Q: The target is O6-methylguanine-DNA methyltransferase from Chlamydia: MAEKFFVVSPTSKNCLAQACSQGLAINRTPPIQIIVHFRGDSIFHSRLSPAPVFTCLFLGPGAHKAMEGLVRWCEAYANKMPPKLSFLDLSSFKEKRLAIPQEIRQIPFGTRHTCEEIAERTKTHTEEVLIACQENPLSLLIPCHRVLSIHDYPGGEKLYKALTAFEELS

The starting design is an 86-residue minibinder: SRKELTYVLVFNIFNALVEAIRVGDKEMQKQVLKNAFDDLEELFKMGLITKKQFEEIKKVLEEFEKKEITIEEGEKLKKKVLKLFQ

Where do they meet?

A: The binder's first helix lies across target strands bearing Gln33, Ile35, His37 and Arg47, and reaches the loop at Ala51 and Pro52. Its second helix meets the target's Leu16, Cys20 and Leu59. All structures and binding changes here are computed rather than measured. Each variant is made from, and compared with, the best design so far, called the baseline.

Q: Binder Glu42, in the second helix, rests against target Leu16. With glutamine in its place, does the variant bind more tightly or more weakly than the baseline?

A: Neither; predicted binding is about equal, so the baseline stays. Glutamine keeps the Leu16 contact, suggesting that the charge matters little here.

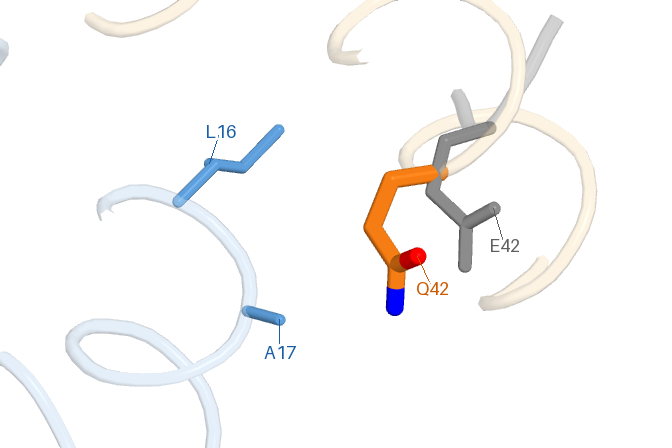
Glutamine (orange) in place of binder Glu42 (gray), with target Leu16 and Ala17 (blue). Only one of the repeated predictions is pictured each time, with dashes for its possible hydrogen bonds; the description keeps to bonds found in a majority of the models.

Q: What is the expected outcome of lysine in place of Met46, which touches target Cys20 from the same helix?

A: Probably unchanged binding, and methionine stays. Lysine also reaches Cys20, perhaps because its hydrocarbon stem can stand in for methionine.

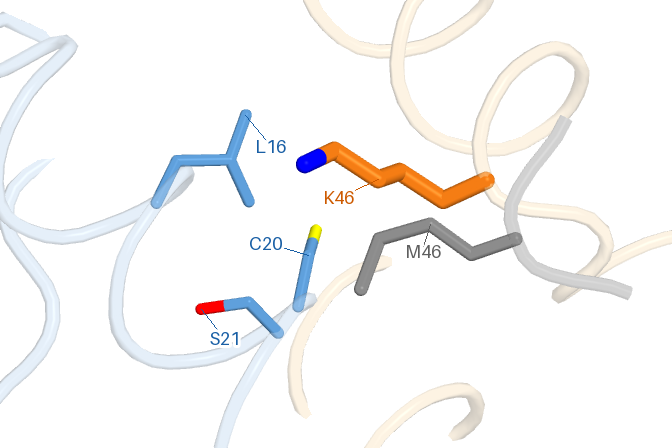
Lysine in place of Met46, with target Leu16, Cys20 and Ser21.

Q: In the first helix, Phe11 lies against target Ala51 and Pro52. Does tyrosine in its place damage the interface?

A: Yes, binding likely suffers. Tyrosine hydrogen-bonds to the backbone of target Pro50 but gives up the packing, apparently a poor trade.

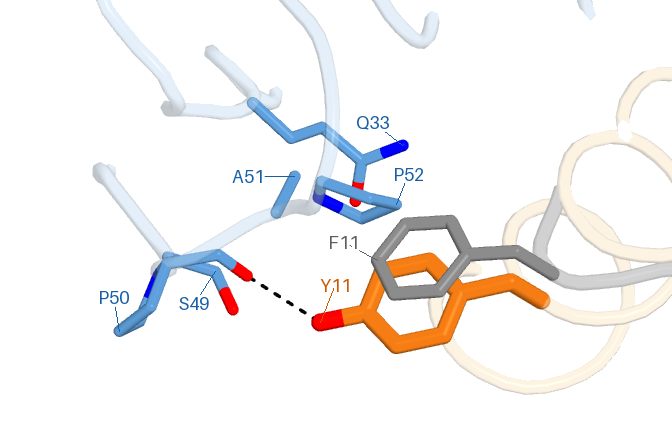
Tyrosine in place of Phe11, with target Pro50, Ala51 and Pro52.

Q: Glu19, also in the first helix, touches target Ile35 and Leu59 and forms a salt bridge with Arg47. How does phenylalanine in its place alter the interaction?

A: The predicted interaction is greatly diminished, and the binder cannot be placed reliably. A bulky, uncharged ring cannot form the salt bridge with Arg47, which may be why.

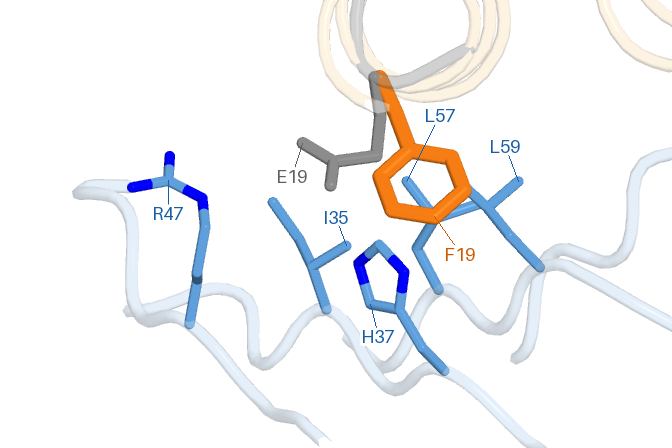
Phenylalanine in place of Glu19, overlaid on the baseline pose, with target Ile35, Arg47 and Leu59.

Q: Would you expect leucine in place of Val23, a first-helix contact of target His37, to destabilise the complex?

A: No, stability likely stays the same, and valine is retained. Leucine touches both His37 and Leu59 on the target, but the added contact brings no evident gain.

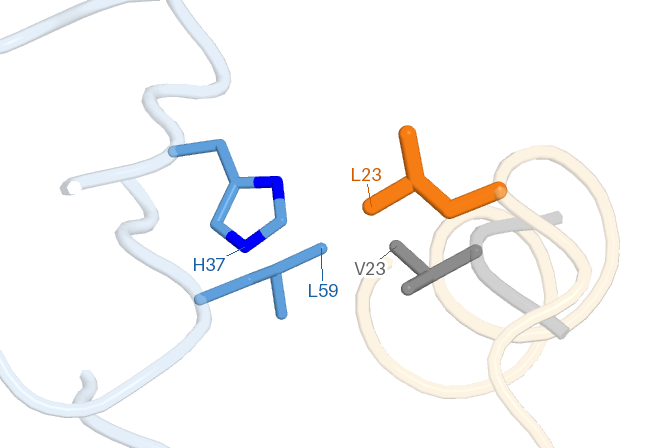
Leucine in place of Val23, with target His37 and Leu59.

Q: Asn15, in the first helix, lies against target Gln33 and hydrogen-bonds to it. Which way does affinity move with tyrosine in its place?

A: Sharply downward, by prediction, with no dependable bound arrangement. The large ring may not fit where the small amide meets its polar partner.

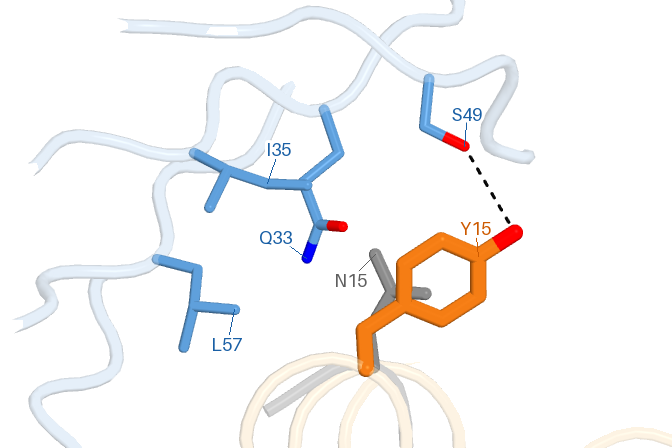
Tyrosine in place of Asn15, with target Gln33, Ile35 and Ser49.

Q: How does a variant with lysine in place of Glu19, the partner of target Arg47, compare with the baseline?

A: It binds far worse in the prediction, which leaves the binder's position uncertain. Reversing the charge plausibly turns attraction to Arg47 into repulsion.

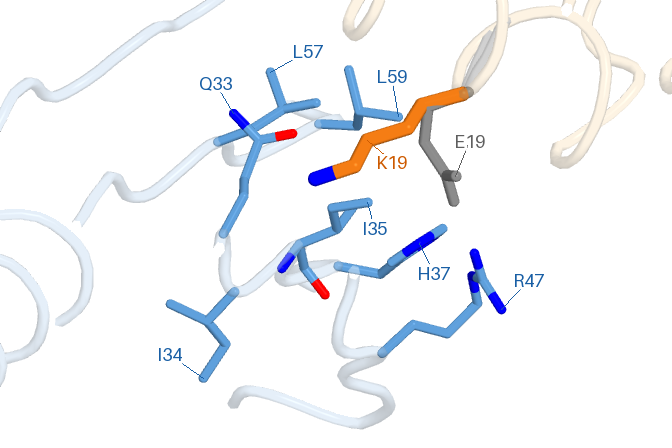
Lysine in place of Glu19, overlaid on the baseline pose, with target Ile35, His37 and Arg47.

Q: What should I expect from glutamate in place of Asn15, which hydrogen-bonds to target Gln33?

A: Probably much improved binding, and this variant becomes the baseline. Glu15 lies against Gln33, though without a hydrogen bond in this model, so the contacts do not explain the size of the gain. A longer polar side chain may suit the spacing.

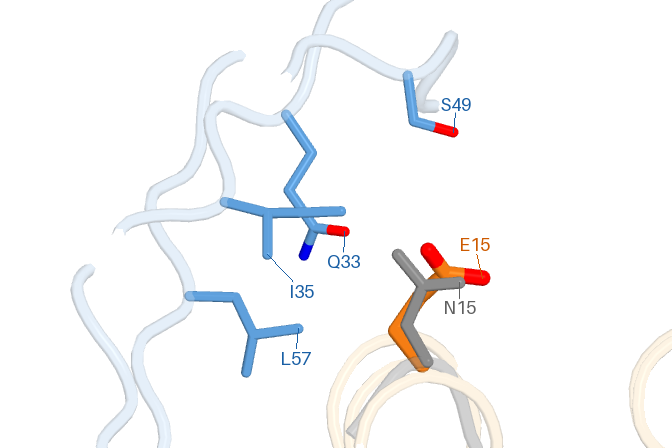
Glutamate in place of Asn15, with target Gln33, Ile35 and Ser49.

Q: Asp39, in the second helix, touches target Leu16. Does lysine in its place harm the interface?

A: No, it likely benefits binding, and Lys39 joins Glu15 in the baseline. Lysine still touches Leu16, while binder Glu15 gains a hydrogen bond to target Gln33. That bond may contribute, as may a longer hydrocarbon stem beside the leucine.

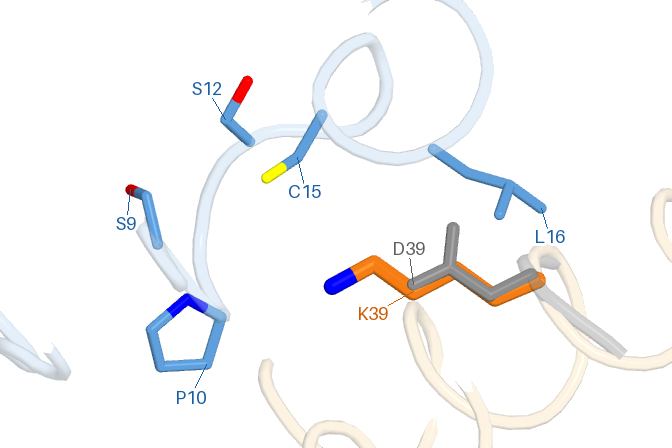
Lysine in place of Asp39, with target Pro10, Ser12 and Leu16.

Q: Met28, in the second helix, leans on target Leu59. How does alanine in its place affect the interaction?

A: The modelled interaction is diminished. Alanine makes no lasting contact with the target, presumably because it is too short to reach Leu59.

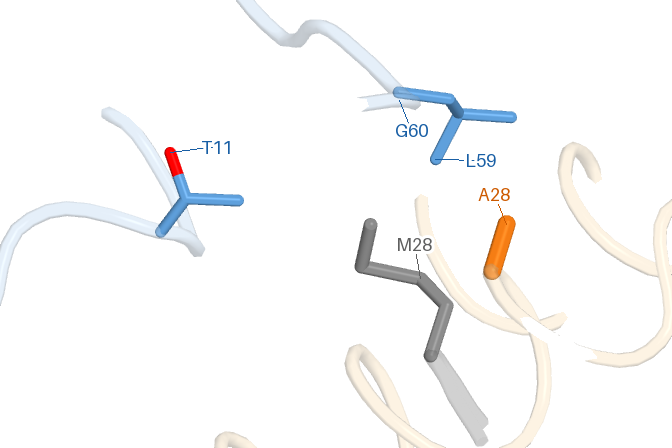
Alanine in place of Met28, with target Thr11, Leu59 and Gly60.

Q: In the current baseline, Phe11 still meets target Ala51 and Pro52. Would tyrosine in its place destabilise this complex?

A: Yes, the complex is likely destabilised a great deal. Tyrosine again hydrogen-bonds to the target's Pro50 backbone and this time keeps the packing, but the binder shifts. Its Asn12 gains a hydrogen bond to target Gln33 as Glu15 loses one, and its Leu9 and Glu19 lose touch with target Leu16 and Leu57, respectively. In both backgrounds, accommodating the hydroxyl seems to cost other contacts.

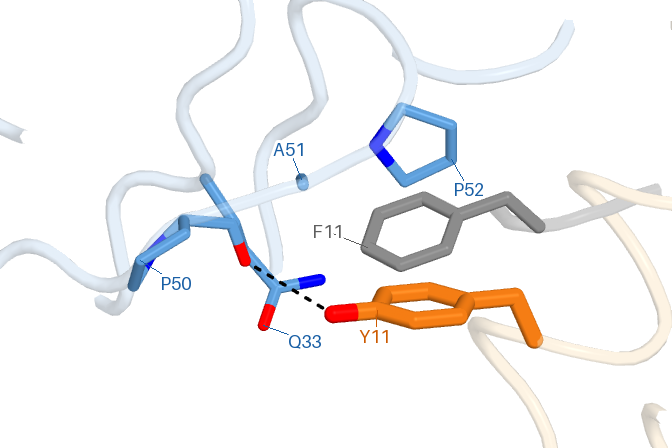
Tyrosine in place of Phe11, with target Gln33, Pro50, Ala51 and Pro52.

Q: Glu19 now touches target Ile35, His37, Leu57 and Leu59, with a hydrogen bond to His37 and the salt bridge to Arg47. Where does affinity go with leucine in its place?

A: Predicted affinity falls steeply, and no trustworthy pose emerges. Leucine could suit the nonpolar neighbours but can make neither polar bond. Together with phenylalanine and lysine, this substitution points to a need for the carboxylate.

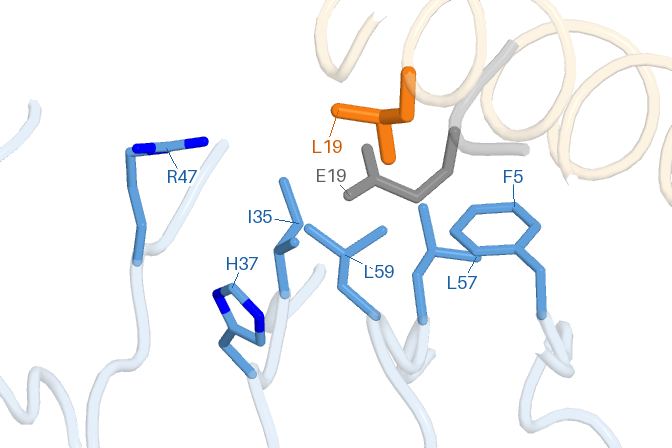
Leucine in place of Glu19, with target Ile35, His37, Arg47, Leu57 and Leu59.

Q: Tyr7, in the first helix, sits against target Pro52. Does arginine in its place tighten or loosen the binder's hold on the target?

A: The hold is predicted to be far looser. Arginine only grazes Pro52. Aromatic rings often stack well on proline, and a flexible, charged chain probably cannot supply the same surface.

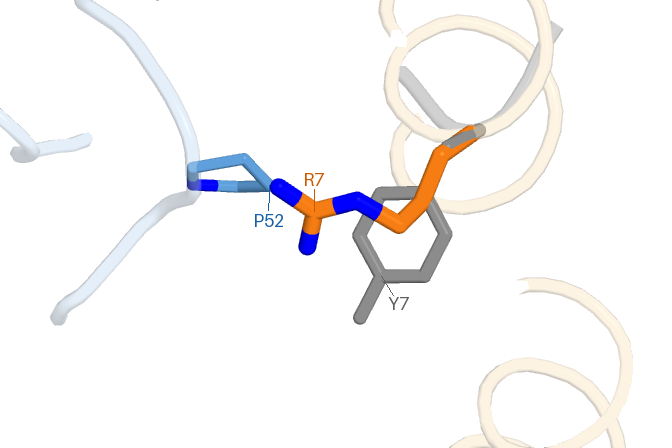
Arginine in place of Tyr7, with target Pro52.

Q: What is the likely result of asparagine in place of Lys39, which rests on target Leu16?

A: Probably diminished binding. Asparagine also touches Leu16, so the contacts alone give no explanation. Since aspartate and asparagine both trail lysine, its length, its positive charge or both may matter.

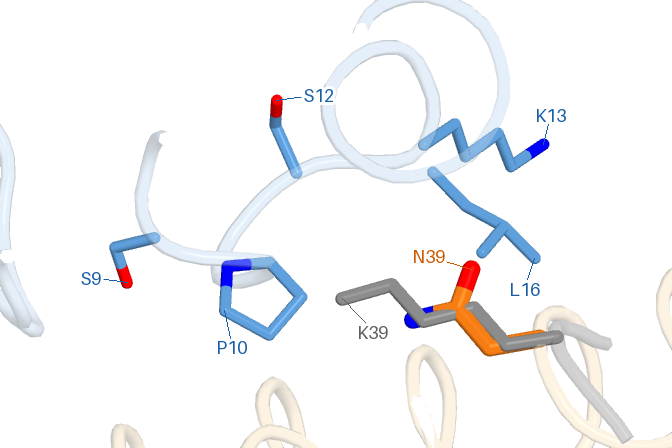
Asparagine in place of Lys39, with target Ser12, Lys13 and Leu16.

Q: Does leucine in place of Met28, the contact for target Leu59, damage the interface?

A: Yes, binding likely weakens, although leucine keeps that contact. Taken with alanine, this suggests that methionine's reach and flexibility count, beyond simply being nonpolar.

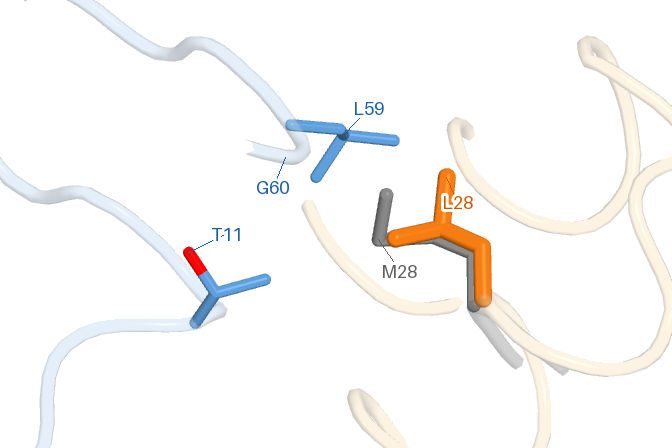
Leucine in place of Met28, with target Thr11, Leu59 and Gly60.

Q: Glu15 touches target Gln33 and hydrogen-bonds to it. What does leucine in its place do to the interaction?

A: The computed interaction is much weaker, with no convincing placement of the binder. Leucine's side chain cannot hydrogen-bond. With tyrosine also faring badly, the position seems to favor a polar group without a bulky ring.

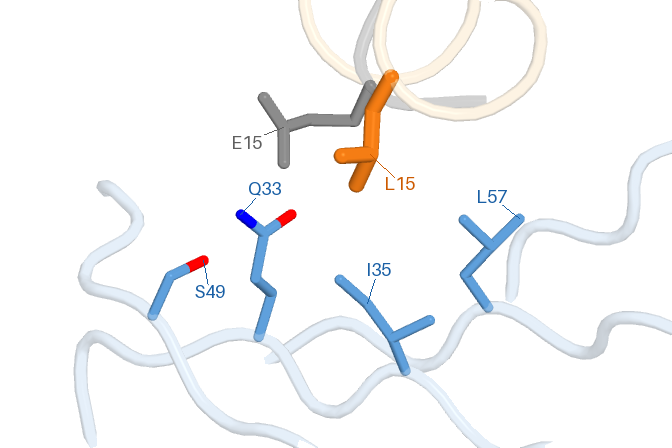
Leucine in place of Glu15, with target Gln33, Ile35 and Ser49.

Q: Which design comes out best overall?

A: The one with glutamate in place of Asn15 and lysine in place of Asp39. It is predicted to bind far better than the start, with a confidently modelled interface. Its sequence is: SRKELTYVLVFNIFEALVEAIRVGDKEMQKQVLKNAFDKLEELFKMGLITKKQFEEIKKVLEEFEKKEITIEEGEKLKKKVLKLFQ

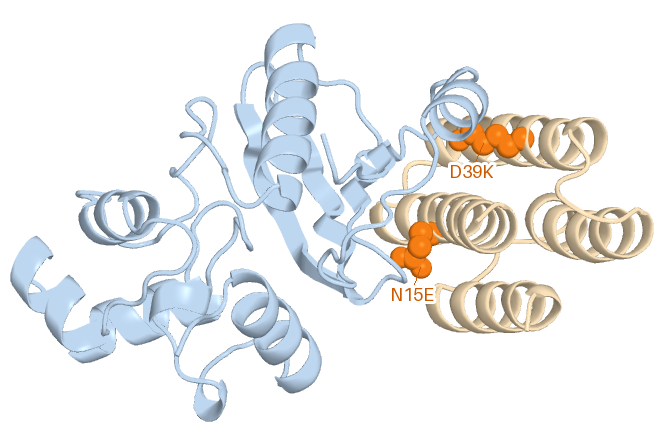
The final complex, with the target pale blue, the binder pale orange, and binder Glu15 and Lys39 as orange spheres.

Q: What does this target want from a binder?

A: In the first helix, the predictions favor aromatic rings against the target's Pro52 loop, with tyrosine at position 7 and phenylalanine at 11. They also favor glutamate at 15, facing target Gln33, and at 19, facing target His37 and Arg47. In the second helix, they prefer methionine at 28 against target Leu59 and lysine at 39 beside target Leu16. Binder positions 23, 42 and 46 each tolerate the one substitution tried.

The largest predicted losses come from replacing the carboxylate at 19, putting leucine or tyrosine at 15, exchanging the ring at 7 for arginine and, in the improved design, adding a hydroxyl at 11. Shorter side chains at 28 and 39 are also disfavored.